User: The target is a pyridoxamine 5'-phosphate oxidase N-terminal domain-containing protein from Chloroflexota.

Target sequence: MAVFTPEQEEYVRARQVCVLGTGKRDGSPQLSMVTYLYDGMYLLISTTRASAKYANARHQPSVAVLVPDGRKQVVVYGTAEILEGKERDAAIIAIRAHQGDPLPADYDLERFGRRLDELRRIVIRVTPERAFSND

Starting nanobody, numbered sequentially: QVQLVESGGGLVQAGGSLRLSCAASGSINKFPATGWYRQAPGKQRELVAAIARKGSTWYGDFVKGRFTISRGNAKNTVYLQMNSLSVEDTAVYYCAALQLNEDFGDKEYWGQGTQVTVSS

Folding the sequences together gives this model.
């Protein structure tokens, strides 16, 4: 059964910013504003190994993604995985394009990957499992 | 290099109001999102409110309709209007902004914070 209704999918595809909810070791939530991309299968969020959201999602992969728009919202519950290497690189390229700042077409992709490694960047990939609307 | 400077904090009695301001050194309307976090002594930083480039907003449940985030369209400023303050709102409030053009992904920029103290 599809996780999103067509209306929910259109809503999530059309937006760029969400609130990511992760669980701390003591069970309390940690919320942060992040950019994201829904690629038709996964929600993709770029961050670093130094962030609380990375540490929380690694230890407790059940996460929530709230996509707000005024009084409207879609909340997505799902399971997080960590992308590194070429999968991370491809995800960040897609996220940048969705955010309106695409990587230049002639950019050296080997250099790109090394820069992301130096900056300790990773991607949190969320597989949607349930979605709820408040309208 | 983006710099964020908060102002408007201070001491206020419970039930009172404050308006926090965050001035950015660049065009803040180019950032995908800006927002306010807070950190009380001994607690972790928590997201209070966020506003996206296109105007959508989000508030933490603890806000309960008391705060409003907004942008100054003609200036590089984000505001947090805080009404009906209680002692639980006492914290350092930080302005934060997301920017796409550094590190080939989102980078969060933070201000130094402004203290809000609510006396009973």
């Amino acid at each position: 059964m599809a996780v999103f209704t067509p209306e929910q999918e259109e809503y999530v595809r059309a937006r760029q910013v969400c609130v990511l909810g992760t669980g701390k070791r003591d069970g309390s939530p940690q919320l942060s504003m992040v950019t994201y991309l829904y690629d038709g299968m996964y929600l993709l969020i770029s961050t670093t190994r130094a962030s609380a959201k990375y540490a929380n999602a690694r230890h407790q992969p059940s996460v929530a993604v709230l996509v707000p728009d005024g009084r409207k919202q879609v909340v997505v519950y799902g399971t997080a995985e960590i992308l590194e290497g070429k999968e991370r690189d491809a995800a960040i390229i897609a996220i940048r394009a969705h955010q309106g700042d695409p990587l230049p077409a002639d950019y050296d992709l080997e250099r790109f990957g090394r820069r992301l490694d130096e900056l300790r960047r990773i991607v949190i990939r969320v597989t949607p499992e349930r979605a709820f609307s408040n309208d | 290099q983006v710099q964020l400077v908060e102002s408007g904090g201070g001491l206020v009695q419970a039930g009172g109001s404050l308006r926090l301001s965050c001035a950015a050194s660049g065009s803040i309307n180019k950032f995908p999102a800006t927002g306010w976090y807070r950190q009380a002594p001994g607690k972790q930083r928590e997201l209070v409110a966020a506003i996206a480039r296109k105007g959508s907003t989000w508030y933490g449940d603890f806000v309960k309709g008391r705060f409003t985030i907004s942008r100054g369209n003609a200036k590089n400023t984000v505001y947090l209007q805080m009404n009906s303050l209680s002692v639980e709102d006492t914290a350092v409030y930080y302005c934060a902004a997301l920017q796409l053009n550094e590190d080939f992904g989102d980078k969060e920029y933070w201000g130094q914070g402004t203290q809000v103290t609510v006396s009973s």

Advisor: All structures and binding effects here are computed predictions, not measurements.

User: What do A52F, D103E and F104T do to the binder's affinity?

Advisor: They raise predicted affinity and become the baseline. In CDR2, F52 reaches target P68 as well as V17. In CDR3, E103 gains a salt bridge to target R115, while T104 trades a patch around target F112 and L116 for packing against R121 and a backbone hydrogen bond to S46. No single replacement can be credited.

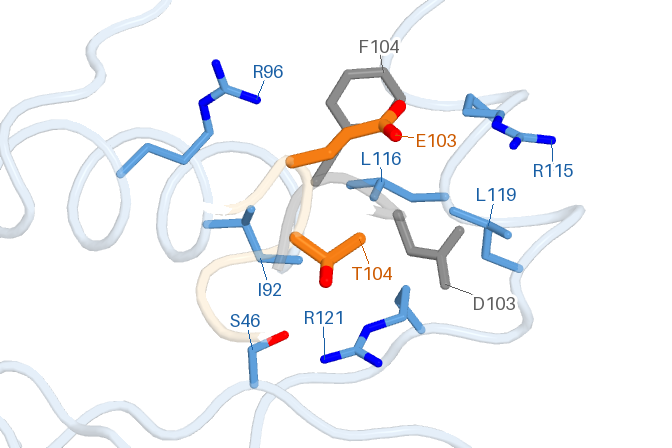
F104T and D103E near target S46, R115 and R121, with old side chains gray, new ones orange and target residues blue. The close-ups each come from a single predicted structure, whose polar contacts are dashed; only those that persist from model to model count as bonds in the text.

User: L100K with G105A: keep or toss?

Advisor: Keep; predicted binding improves. In CDR3, K100 still touches target Q99 but gives up Q16 and T35. A105 retains a backbone hydrogen bond to target Q99 and adds a nonpolar contact with I95, a plausible source of the gain.

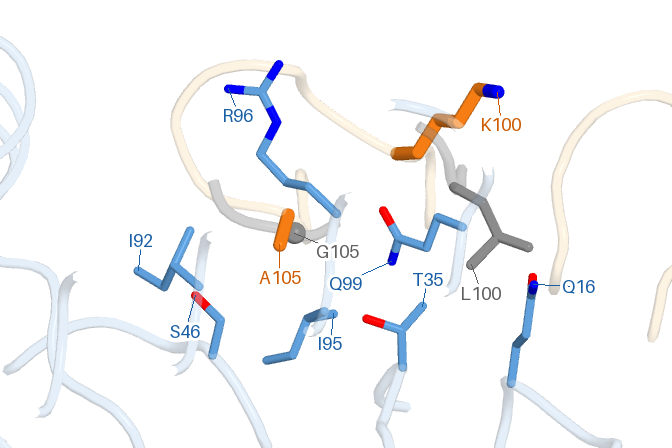
G105A and L100K near target T35, I95 and Q99.

User: Is the S56T variant a weaker or stronger partner?

Advisor: Stronger, the prediction suggests, so it carries forward. Serine at this CDR2 position touches only target D69. Threonine also meets target P68 and hydrogen-bonds to the G70 backbone, perhaps because its extra methyl helps orient the hydroxyl.

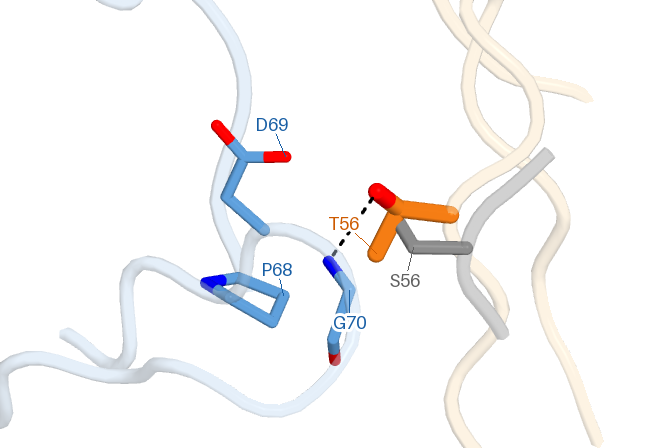
S56T beside target P68, D69 and G70.

User: Can G35D with F52E be regarded as beneficial?

Advisor: No, the pair is predicted to be highly detrimental, with no reliable docking. Glutamate replaces a ring resting on target V17, C18 and P68, and aspartate replaces a CDR1 glycine grazing target M33. Charge probably suits this nonpolar surface poorly, though either replacement could be responsible.

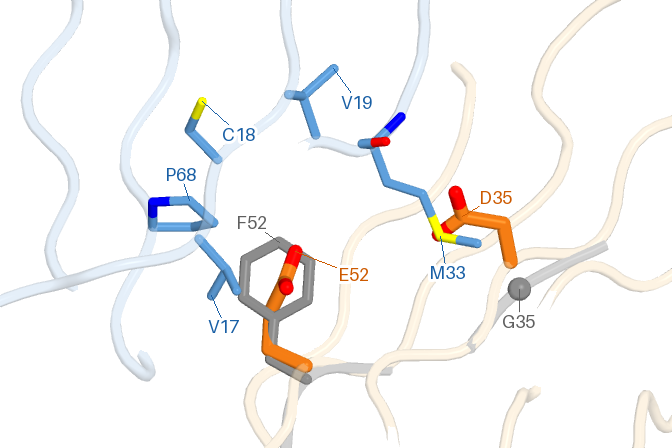
F52E and G35D laid onto the earlier pose, near target V17, M33 and P68.

User: Would P32Y with T34I bind more weakly than the baseline, or more strongly?

Advisor: Probably neither; predicted binding is roughly equal, and the baseline stays. In CDR1, Y32 keeps target T35, adds V17 and hydrogen-bonds to Q99, while position 34 still only skims target M33. Binder D106 loses its bond to target R121, possibly offsetting those gains.

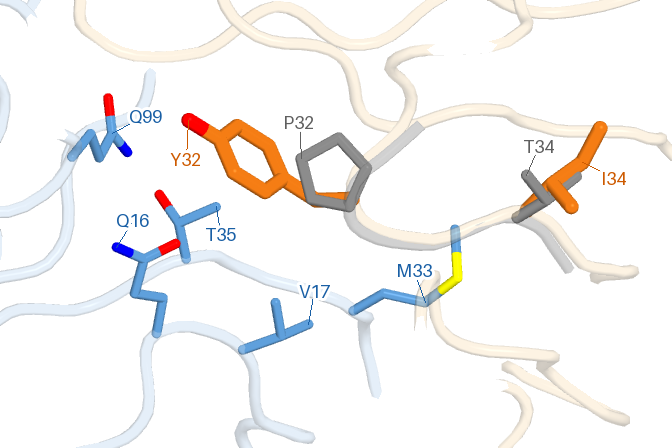
P32Y and T34I near target V17, M33, T35 and Q99.

User: What do T56D and A105S do to affinity?

Advisor: They lower predicted affinity and are dropped. S105 preserves alanine's contacts, but D56 loses target P68 and G70 and puts negative charge beside target D69, making it the likelier culprit.

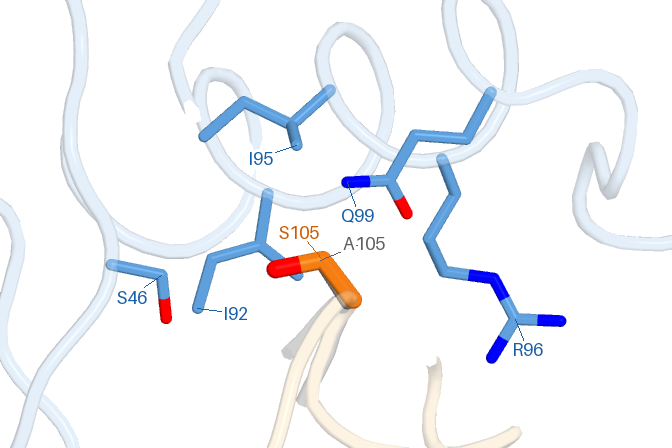
A105S beside target I95 and Q99.

User: T104Y with D106Y: keep or toss?

Advisor: Toss; modelled binding worsens. In CDR3, Y104 adds contacts with target I92 and L119, but Y106 rests against target T35 and loses the backbone hydrogen bond to R121. Extra packing apparently does not compensate.

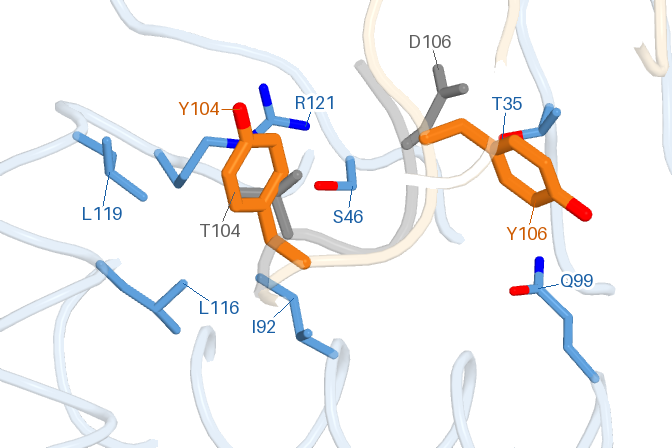
T104Y and D106Y near target T35, I92, L119 and R121.

User: Is the E103D variant a weaker or stronger partner?

Advisor: Weaker in the prediction, so E103 stays. Aspartate preserves the salt bridge to target R115 but loses L119, and binder T104 loses its bond to target S46. Length seems to matter even with charge unchanged.

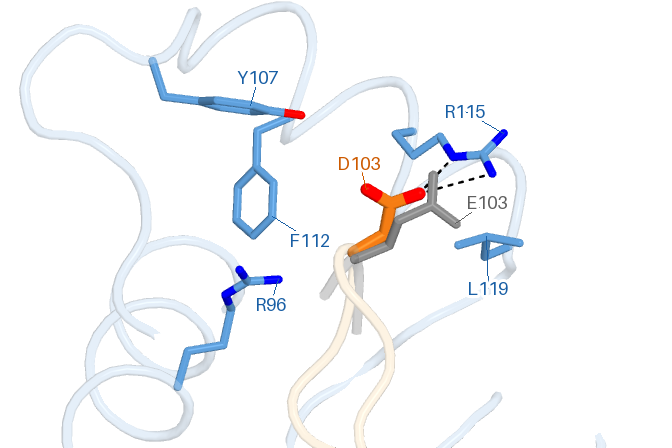
E103D beside target R115 and L119.

User: Can W58M with E102T be considered beneficial?

Advisor: Yes, the pair is predicted to help and joins the baseline. In CDR2, M58 keeps target V19 and L66 but releases L31. In CDR3, T102 loses a backbone hydrogen bond to target R96. These losses don't explain the improvement, though a new salt bridge from binder E46 to target K24 may contribute.

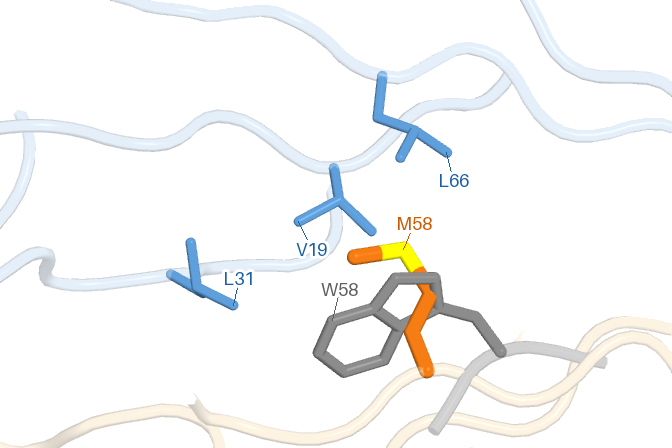
W58M beside target V19, L31 and L66.

User: Would D106Y alone bind more weakly than the baseline, or more strongly?

Advisor: More weakly, by prediction, so D106 stays. Aspartate hydrogen-bonds to target T35's side chain and backbone, and through its own backbone to target R121. Tyrosine merely leans on target T35 and Q99, probably too bulky for that polar network.

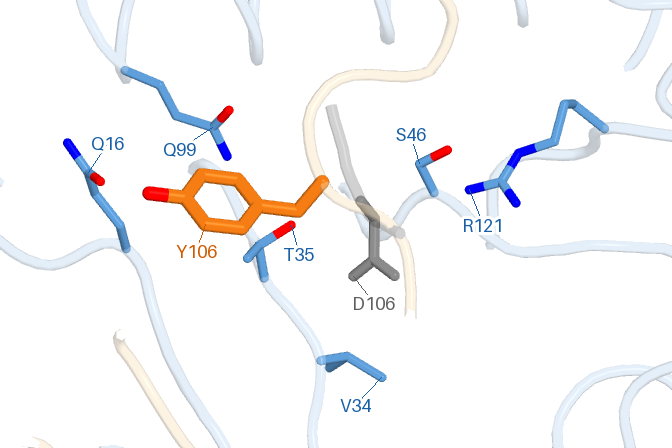
D106Y near target T35, Q99 and R121.

User: What does A50Y do to affinity?

Advisor: It sharply lowers predicted affinity and is discarded. This CDR2 alanine sits against target M33, and with tyrosine no dependable complex emerges. There is probably no room for a ring.

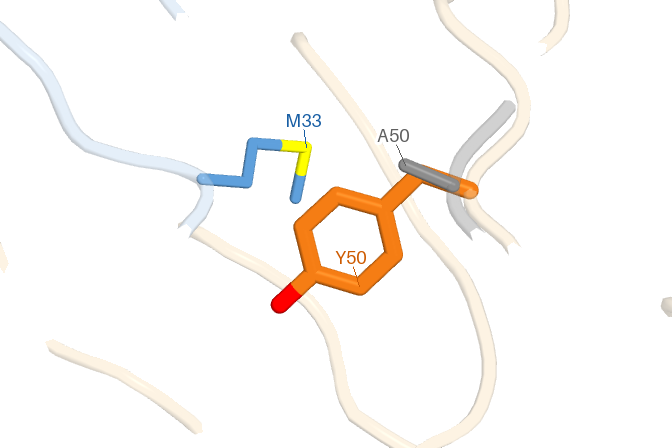
A50Y beside target M33.

User: N101D with D106S: keep or toss?

Advisor: Either; predicted binding holds steady, and the baseline is retained. Binder position 101, in CDR3, loses its bond to target Q99 and its contact with target D101. S106 still hydrogen-bonds to target T35 and R121, suggesting a small polar residue suffices.

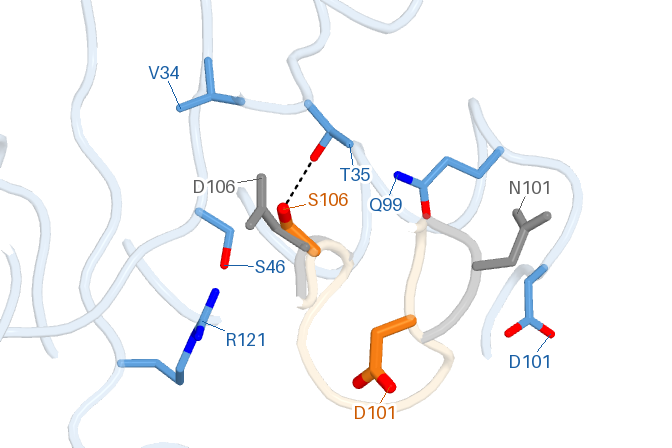
D106S and N101D near target T35, Q99, D101 and R121.

User: Does A33F with T56S make a weaker or stronger partner?

Advisor: Far weaker, the prediction suggests, with no trustworthy pose, so both are dropped. T56S undoes the helpful replacement beside target G70, but earlier designs dock with serine. That points to F33, in CDR1, crowding target M33 where alanine fits.

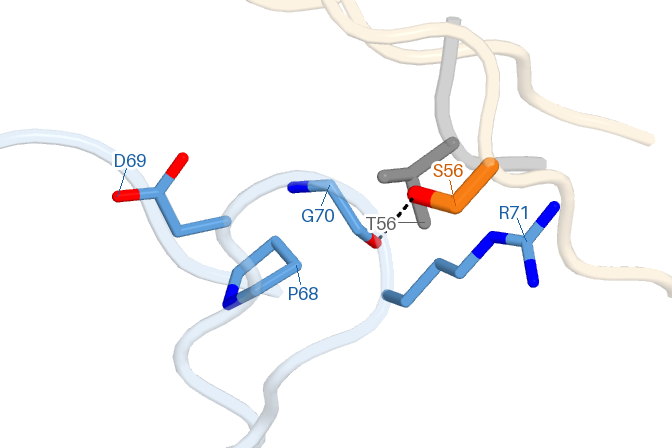
T56S beside target P68, D69 and G70.

User: Can P32L, K54D and D106S together be regarded as beneficial?

Advisor: No, they are predicted to be inconsequential and are not adopted. L32 touches target V17 as proline does, and S106 again bonds to target T35. In CDR2, D54 turns a salt bridge with target D69 into a like-charge pairing, so that bridge seems dispensable.

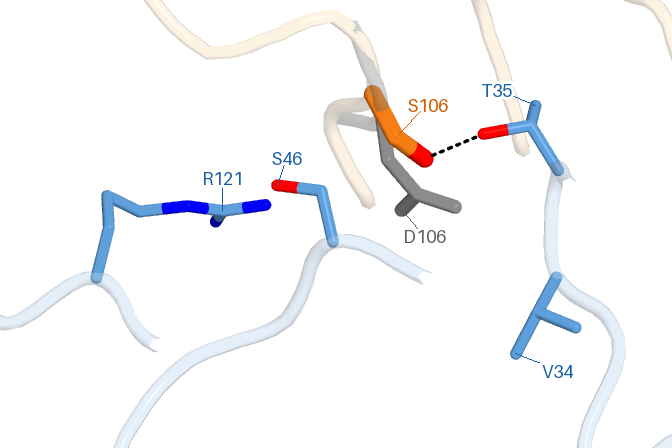
D106S near target T35, S46 and R121.

User: Would a variant with P32N, A96S and E103P bind more weakly or more strongly?

Advisor: More weakly, as modelled, so the baseline stands. N32 keeps target V17, and CDR3 position 96 still hardly reaches target M33. P103 makes a backbone hydrogen bond to target R96 but forfeits L119 and the R115 salt bridge, probably the main cost.

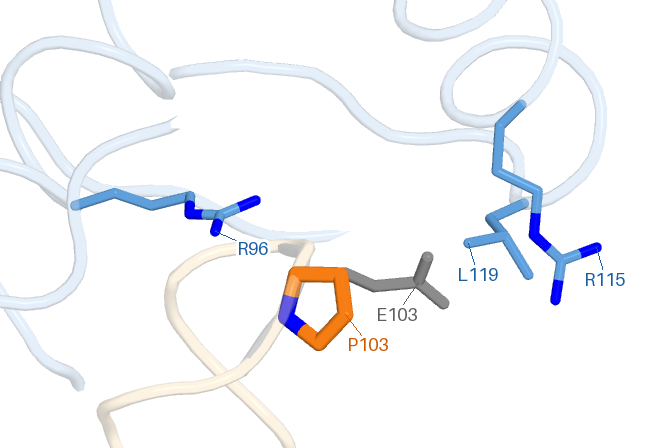
E103P near target R96, R115 and L119.

User: What do F52L and T104A do to affinity?

Advisor: They greatly lower predicted affinity and are rejected. L52 keeps target V17 but loses V19 and P68. A104 gives up target S46 and R121, while binder E103 loses packing against target R115 and L119. This round disturbs both loops, so blame can't be apportioned.

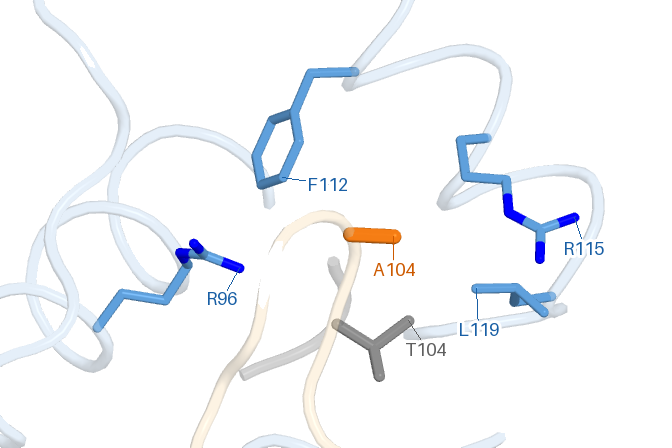
T104A near target R96, R115 and L119, with the old binder laid onto the new pose.

User: T104V with D106K: keep or toss?

Advisor: Toss; predicted binding is much worse. V104 loses target S46 and R121, K106 abandons the target T35 bonds without finding a stable partner, and binder E103 loses its salt bridge. Removing threonine's hydroxyl, or introducing a long positive side chain near target R121, may dislodge CDR3.

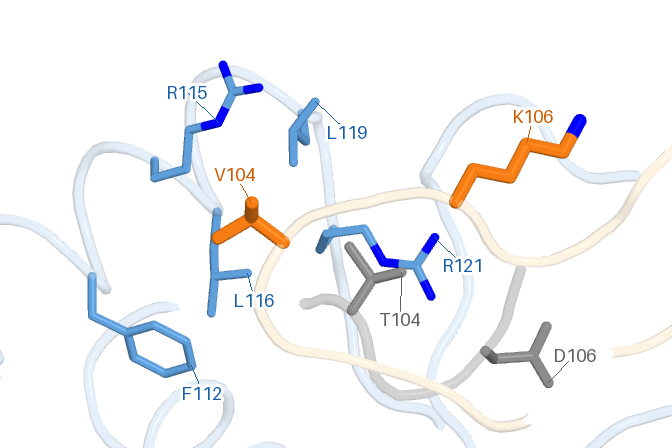
T104V and D106K near target R115, L119 and R121, with the old binder laid onto the new pose.

User: Which design is best overall?

Advisor: The one carrying A52F, S56T, W58M, L100K, E102T, D103E, F104T and G105A, predicted to bind far better than the start.

Its sequence: QVQLVESGGGLVQAGGSLRLSCAASGSINKFPATGWYRQAPGKQRELVAAIFRKGTTMYGDFVKGRFTISRGNAKNTVYLQMNSLSVEDTAVYYCAALQKNTETADKEYWGQGTQVTVSS

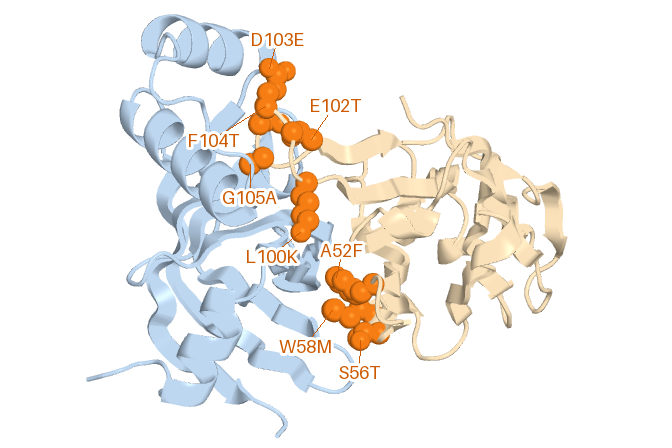
The final complex, with the target pale blue, the binder pale orange and changed side chains as orange spheres.

User: What does this target want from a binder?

Advisor: The predictions favor nonpolar cover for the target's strands around V17, V19, M33 and P68, supplied by binder L47, F52, M58 and L98. Framework Y37, R45 and L47 add hydrogen bonds, though no round varies them. Small residues appear to suit binder positions 33, 35 and 50, and threonine suits 56.

In CDR3, they favor glutamate at 103 to reach target R115 and L119, threonine at 104 beside target S46 and R121, alanine at 105 against target I95, and aspartate or serine at 106 to bond with target T35. Binder positions 32, 54 and 101 seem more forgiving.

They disfavor bulk against target M33, acidic residues on the nonpolar patch or at binder 56, shortening binder 103, and tyrosine or lysine at binder 106. Only S56T, E103D, D106Y and A50Y are tested alone; the other preferences are inferred from combined replacements.